# Tuning an antibody Fv against an AraC-type domain

The target is an AraC-type arabinose-binding/dimerisation domain-containing protein from Paenibacillaceae, or possibly one domain of it: MQTYDLNNHLESAPKHIGALMGFERTKVLQLQLRAGAFVPEHDTDADVLIIVQKGTAVFDFSGKQVELTPQTLLHMPPLEKHSVRALDEDVEMVVIRIER

The starting binder is an antibody Fv: VH: EVQLQESGPSLVKPSQTLSLTCSVTGDSISNYLLSWIRKFPGNKLEYMGYISSRGGTGYHPSLKSRISITRDTSKNQYYLQLNSVTTEDTATYYCASLFGTVWGAGTTVTVSS VL: DIVLTQSPATLSVTPGDSVSLSCRASQSVEENLHWYQQKSHESPRLLIKYASTRESGIPSRFSGSGSGTDFTLSINSVETEDFGMYFCQQAEGRLYTFGGGTKLEIK

Predicted complex (target, then binder):
Amino acid sequence: MQTYDLNNHLESAPKHIGALMGFERTKVLQLQLRAGAFVPEHDTDADVLIIVQKGTAVFDFSGKQVELTPQTLLHMPPLEKHSVRALDEDVEMVVIRIER
Amino acid sequence: EVQLQESGPSLVKPSQTLSLTCSVTGDSISNYLLSWIRKFPGNKLEYMGYISSRGGTGYHPSLKSRISITRDTSKNQYYLQLNSVTTEDTATYYCASLFGTVWGAGTTVTVSS
Amino acid sequence: DIVLTQSPATLSVTPGDSVSLSCRASQSVEENLHWYQQKSHESPRLLIKYASTRESGIPSRFSGSGSGTDFTLSINSVETEDFGMYFCQQAEGRLYTFGGGTKLEIK
């Protein structure tokens, strides 16, 4: 078994997207946003699970907004268009992509 | 499609509380972060605050002592309460999604004796 | 508070002209700057999000540019339906603020 540290990378950049690990059809990434930072609308050809460690992320799904906190889990099916942003505080997320 | 509609009084006396309702149709308010924005005479826009999809709120600091934003998910409505109004609160009030993708038609409120 | 200063206050043009509207922030907002149009008797309409991304359904004659403190909304070949108010809005931190607006009017 192996552990992976969830280090904060926001001291030098407003956003961080970085690989943590992967196996089989699964890739695990960090996504971190300073307050007000964002990722533009995009999709991916995978199921996506998102867990928040710290802060609040706001996802926009074609006009619907969903707020993620450390007490929430988000699932997105393949090809669902979305954007994400931090509001008034930094957010740290783990993103798990699972190819079908 | 989601639609927003403001309702409430068009005239409020100074020192009273302004209360407005935003009625939401076509989708649940729990799918949105929702805000109140007002437009003063002279075309200045002011963001007042929001209520999150989970019921948390954030307010403009200049209004924090007298503003309250609440919701009723069973009625699919959210509300603005602004205490101790003055003539400077005369404006057109809009409900809108936080990202500004959907806006109500606006309701004009005059604060006058 | 982050102050947004829009210039000019009024811009008088003939349909077919190309124009640029300026928005300046008192401190960096990176790309968290958004542009709205408001025609007479209508609600504001989102045109450009995150400095340069057109909202779905917005004509290609509208474009946005800039980052940090200096931002521009450009309209190539103004049409008669484009006259009205234009506002910039910043969403950095927990305070959202609007600029004072630019009125685009027929010459």

Heavy- and light-chain residues carry the prefixes H: and L:, and target residues have none. Numbering is sequential along each chain.

The site spans several strands and loops. At the start, the heavy chain lies along K64, Q65 and E67 and covers the hydrophobic V58 and L87. The light chain meets F38 and D88, and both chains reach R85.

All structures and binding outcomes here are computed by a structure prediction model, not measured at the bench. Each trial mutates the template, the best design so far, and is compared with it.

## 1. What does L:N32G do in CDR-L1?

Predicted affinity is much higher, and this design becomes the template. The asparagine only grazes G36, F38 and R85, while glycine keeps a faint contact with F38. Across the interface, H:R54 gains a hydrogen bond to the E67 backbone and packing against T69. Removing the side chain may let the whole Fv settle more comfortably.

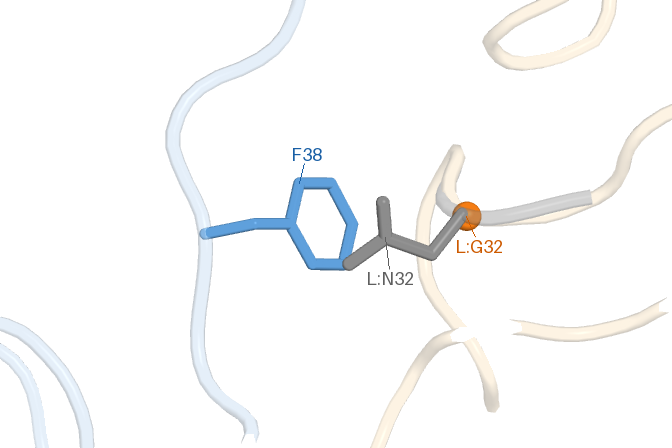
L:N32G beside F38, with the old binder laid onto the new pose, the old side chain gray, the new residue orange and the target blue. Only one of the repeated predictions is pictured each time, with dashes for its possible hydrogen bonds; a bond that most other predictions lack is treated as absent in the text.

## 2. How do L:H34Q and L:K49N fare together?

The pair gives a poorer predicted binder, so the template stays. Framework residue L:K49 loses its salt bridge with E41, and L:H34 its slight contact with R85. Neither replacement engages the target steadily. The lost charge pair is a plausible cause, but the two effects cannot be separated.

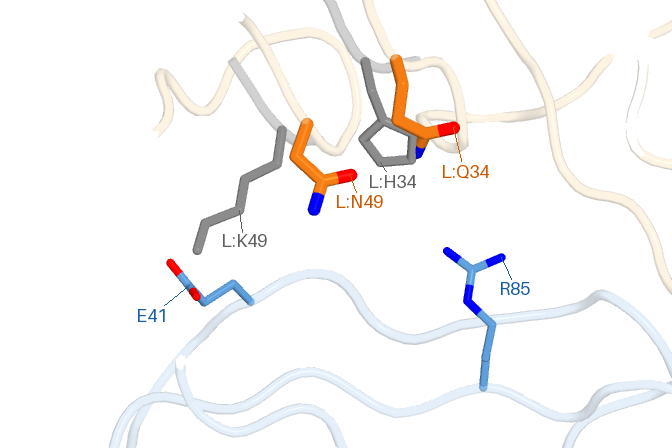
L:K49N and L:H34Q with E41 and R85.

## 3. What happens with L:G32F?

This variant is far inferior by the score and is dropped. The model cannot place it reliably, so its contacts are unknown. Since even glycine brushes F38, there is probably too little room for an aromatic ring.

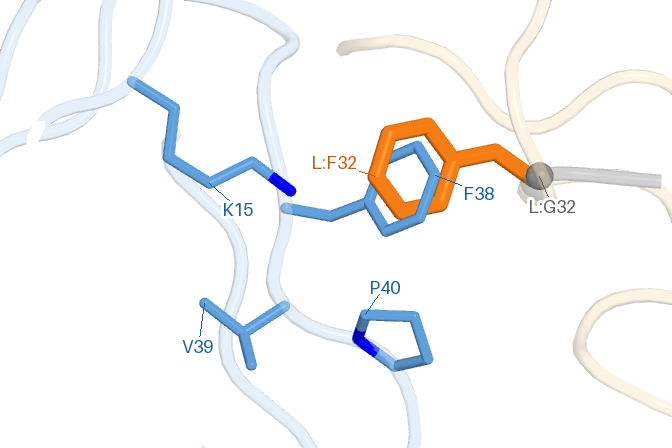
L:G32F laid onto the template's pose, near K15, F38, V39 and P40.

## 4. Does H:R54T in CDR-H2 make a difference?

Predicted affinity is about the same, and the template keeps arginine. H:R54 makes backbone-mediated hydrogen bonds with E67 and rests against E67 and T69, whereas threonine only skims E67. Those contacts apparently bring little net benefit.

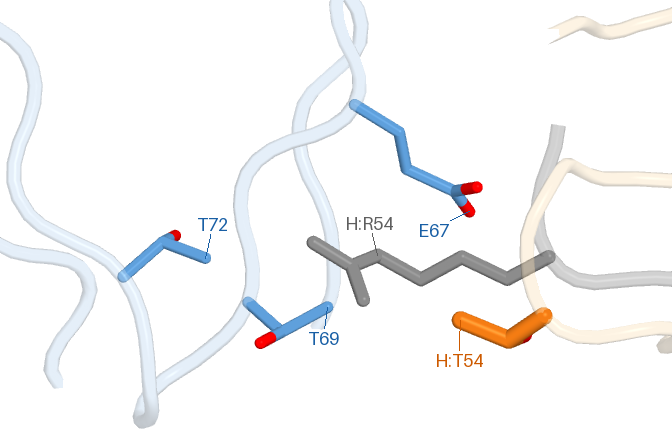
H:R54T with E67, T69 and T72.

## 5. What is the effect of H:Y32F in CDR-H1?

The two designs are roughly level by the score, so tyrosine stays. It lightly touches G63, K64 and Q65; without the hydroxyl, the ring brushes only Q65. The salt bridge from H:D27 to K64 and some H:R54 contacts with E67 disappear, while H:L98 gains a backbone hydrogen bond to Q65. These shifts may offset one another.

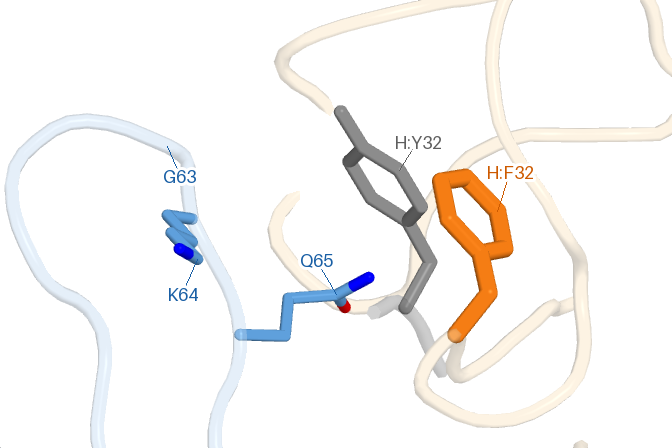
H:Y32F beside G63, K64 and Q65.

## 6. How does H:R54F compare?

Predicted affinity hardly moves, and the template is unchanged. Phenylalanine preserves the packing against E67 and T69 but not the hydrogen bonds. With arginine, threonine and phenylalanine performing alike, this position seems not to need a positive charge.

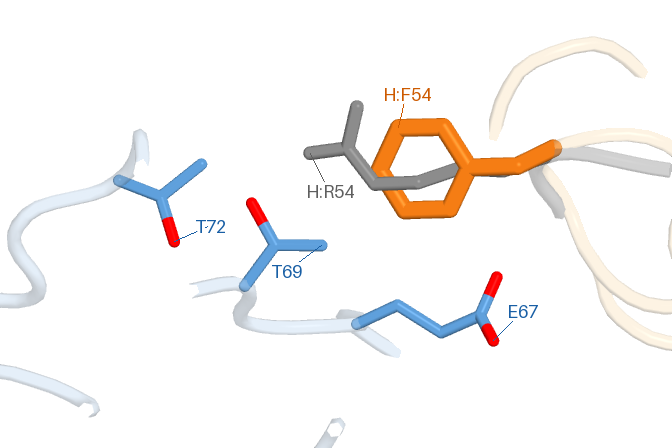
H:R54F with E67, T69 and T72.

## 7. What comes of pairing H:S53P with H:F99G?

The result is a better predicted binder, and both mutations enter the template. In CDR-H2, proline trades serine's hydrogen bonds to E67 for packing against Q65 and E67. In CDR-H3, glycine gives up the ring's contacts with V58, D60, Q65 and R85.

Elsewhere, H:L33 replaces H:L98 against L87, and the L:A91 backbone replaces L:Y50 as a hydrogen-bond partner of R85. L:E31 reaches P40, and H:T101 leaves G63. Proline may stiffen its loop while glycine allows repacking, but neither can be credited alone.

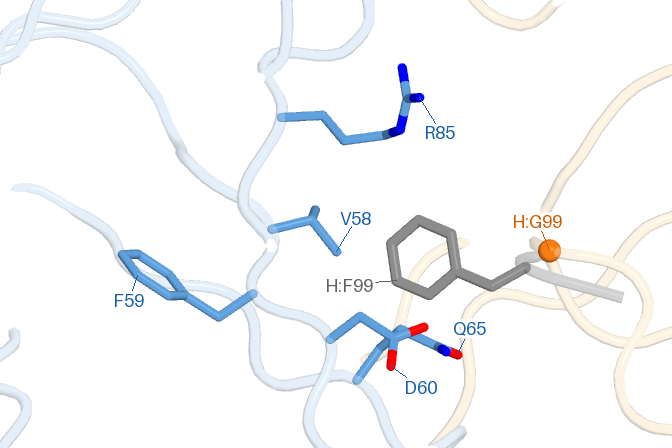
H:F99G with V58, F59, D60, Q65 and R85.

## 8. What does L:E92F do in CDR-L3?

It leaves predicted affinity essentially unchanged and is not adopted. Glutamate just reaches G36, while phenylalanine lies against P14 and F38. Meanwhile L:E31 loses its packing with P40, which may cancel the value of the new hydrophobic contact.

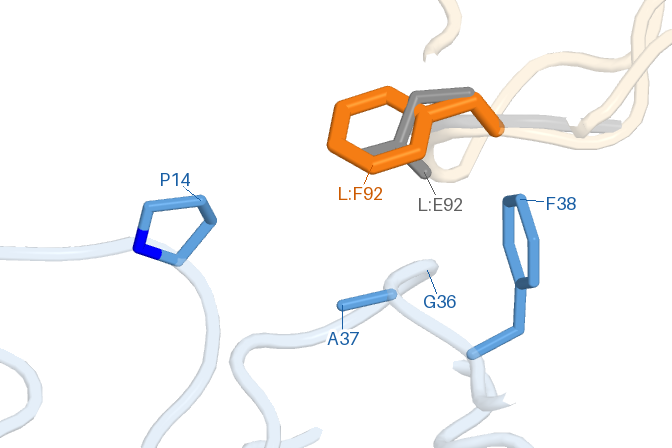
L:E92F near P14, G36, A37 and F38.

## 9. Does shortening a side chain with L:E30D matter?

The variant is comparable by the score, and glutamate remains. Aspartate keeps the charge but loses the salt bridge with K15 and merely grazes F38. That bridge seems to contribute little, as is common when water competes for charged groups.

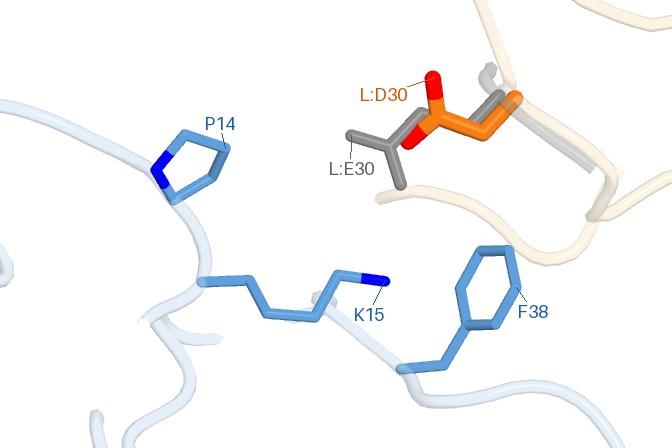
L:E30D with P14, K15 and F38.

## 10. How do L:E30R and L:G32L fare together?

Predicted affinity is much lower, and neither is kept. No dependable pose emerges for this variant. Arginine puts a positive charge where glutamate pairs with K15, and leucine adds bulk beside F38. Repulsion, crowding or both could be responsible.

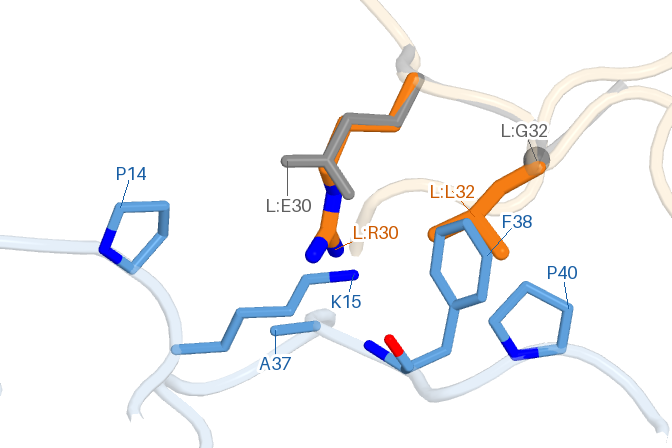
L:E30R and L:G32L laid onto the template's pose, near P14, K15, A37, F38 and P40.

## 11. What follows from H:R54Y with L:T53M?

This is a far poorer predicted binder, so the template stands. Tyrosine still lies against E67 but lacks arginine's hydrogen bonds and T69 contact. In CDR-L2, methionine presses against E41, which threonine only brushes. H:T101 regains G63, but H:P53 comes away from Q65 and E67, and H:L33 from L87.

The disturbed heavy-chain packing may explain the drop. Earlier tolerance at H:R54 casts some suspicion on the methionine, although neither mutation is tested alone.

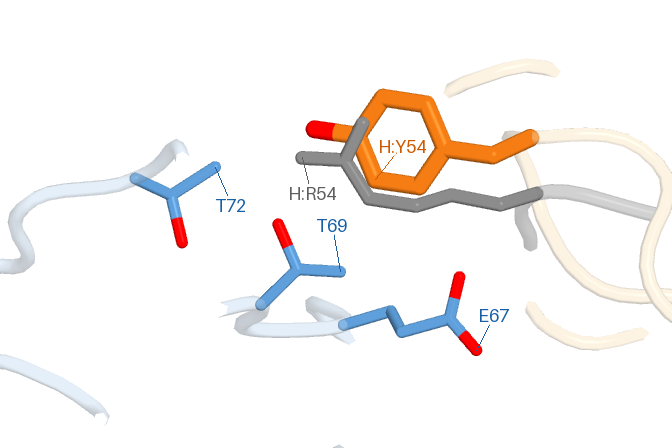
H:R54Y with E67, T69 and T72.

## 12. What happens with H:Y32N?

It is far inferior by the score and is set aside. Asparagine hydrogen-bonds to K64, where the template's tyrosine packs against it. The neighbours H:N31 and H:L33 lose their backbone hydrogen bonds to Q65, and H:L33 leaves L87. A new salt bridge from H:R54 to E67 and packing of H:L98 against L87 do not compensate. Since phenylalanine is tolerated here, an aromatic ring probably holds CDR-H1 in register with the target strand.

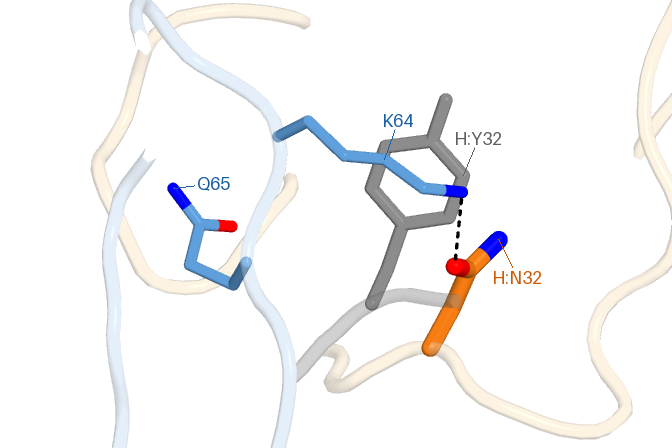
H:Y32N beside K64 and Q65, with the old binder laid onto the new pose.

## 13. What is the effect of H:G56R in CDR-H2?

Predicted affinity is higher, and the mutation joins the template. Glycine has no lasting contact, but arginine reaches T56 and forms salt bridges with E67 and E89. H:L98 also gains packing against Q65. A long, positive side chain appears well matched to this acidic patch.

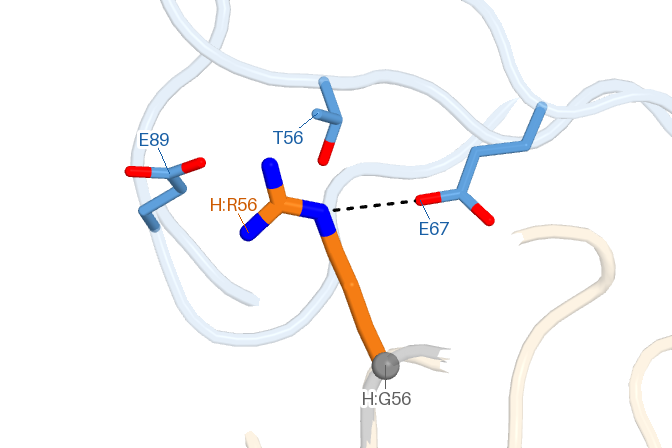
H:G56R with T56, E67 and E89.

## 14. How does L:G32L fare on its own?

It makes a much poorer predicted binder, and glycine stays. Leucine packs against F38 more fully than glycine does, but L:Y50 loses its packing with P40 and S83, and H:L98 with Q65. A side chain here seems to wedge the surfaces apart, which also fits the results with asparagine and phenylalanine.

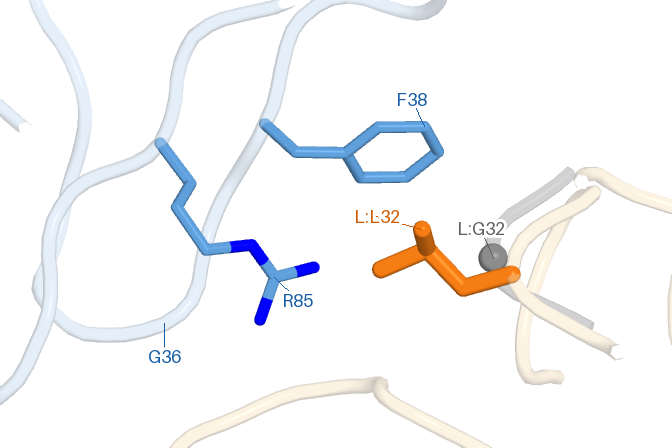
L:G32L with G36, F38 and R85.

## 15. What comes of combining H:G58S and H:G99F?

The combination is superior by the score and becomes the template. Serine makes no steady contact where glycine grazes D88, while the restored phenylalanine turns an idle position into packing against R85. L:Y50 takes over from L:Y96 in hydrogen-bonding to R85, and H:T101 meets G63. H:Y50 loses a hydrogen bond to D88, and H:R56 its packing with T56.

Aromatic rings pair well with arginine, but the serine could also help by shaping its loop. Because H:F99 is both removed and restored alongside another mutation, its worth relative to glycine remains unresolved.

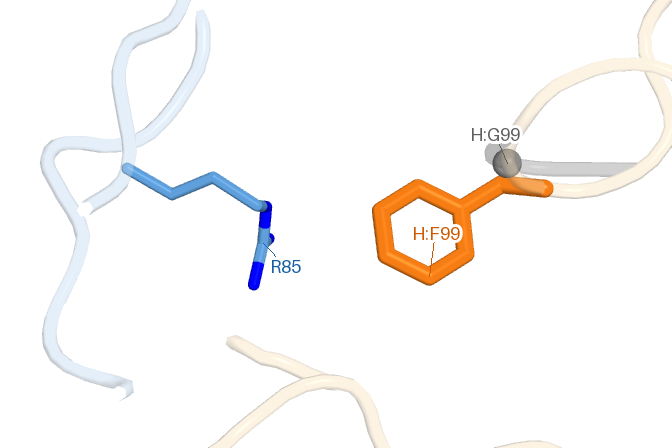
H:G99F beside R85.

## 16. How does H:F99M compare?

Predicted affinity is lower, so phenylalanine is retained. Methionine settles against D60 and Q65 instead of R85, and H:L98 loses its packing with Q65. A flat ring probably suits the flat, charged end of R85 better than a flexible chain does.

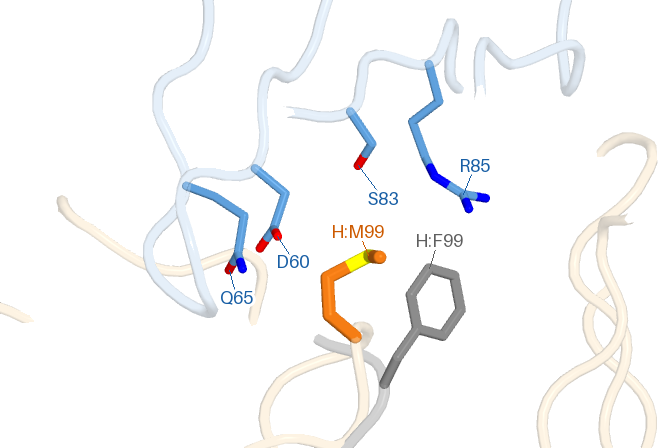
H:F99M with D60, Q65, S83 and R85.

## 17. What does L:Y96R do in CDR-L3?

The variant is far inferior by the score and is discarded. Tyrosine lightly touches R85 and L87, whereas arginine brings its positive charge close to R85. H:Y50 and H:S58 gain hydrogen bonds to D88 and H:F99 meets Q65, but H:R56 loses its bridge to E89, H:R54 leaves T69 and H:L98 leaves Q65. Repulsion is the likely cause.

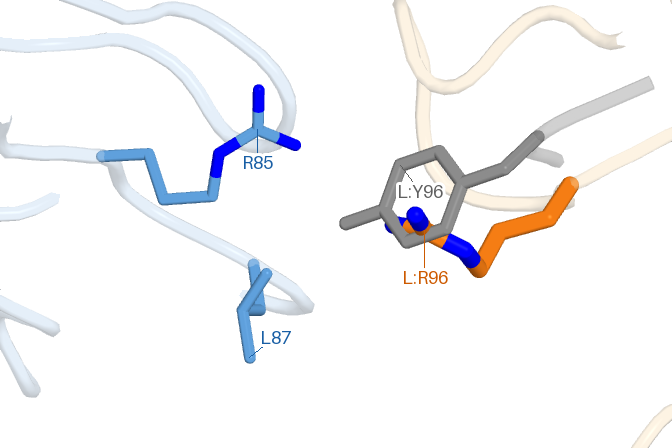
L:Y96R with R85 and L87.

## The resulting design and its lessons

The best design comes from trial 15, with far higher predicted affinity than the start. It carries L:N32G, H:S53P, H:G56R and H:G58S, with H:F99 back as it began.

Its sequence is: VH: EVQLQESGPSLVKPSQTLSLTCSVTGDSISNYLLSWIRKFPGNKLEYMGYISPRGRTSYHPSLKSRISITRDTSKNQYYLQLNSVTTEDTATYYCASLFGTVWGAGTTVTVSS VL: DIVLTQSPATLSVTPGDSVSLSCRASQSVEEGLHWYQQKSHESPRLLIKYASTRESGIPSRFSGSGSGTDFTLSINSVETEDFGMYFCQQAEGRLYTFGGGTKLEIK

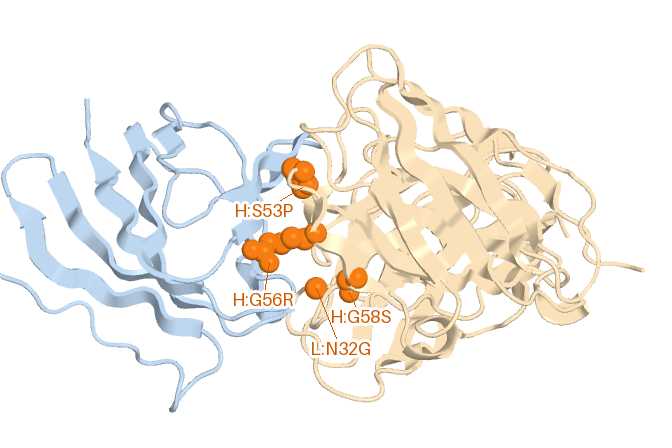
The final complex, with the target pale blue, the binder pale orange and side chains that differ from the start as orange spheres.

The predictions favor a heavy chain that follows the target from K64 to E67. H:N31 and H:L33 make backbone hydrogen bonds to Q65, apparently supported by an aromatic ring at H:Y32. Hydrophobic H:L33 covers V58 and shares L87 with H:Y50, while H:S52 and H:P53 meet E67. A long, positive H:R56 suits E67 and E89, and aromatic H:F99 is preferred over methionine beside R85.

On the light chain, they favor glycine at L:32, which seems to leave room for L:Y50 to lie across F38, P40, E41 and S83. The L:A91 backbone holds R85, and a positive L:K49 opposite E41 is probably worth keeping. H:R54, L:E30 and L:E92 tolerate the single mutations tried. The predictions argue against bulk at L:32, losing the ring at H:32, combining H:R54Y with L:T53M, and placing a positive charge next to R85.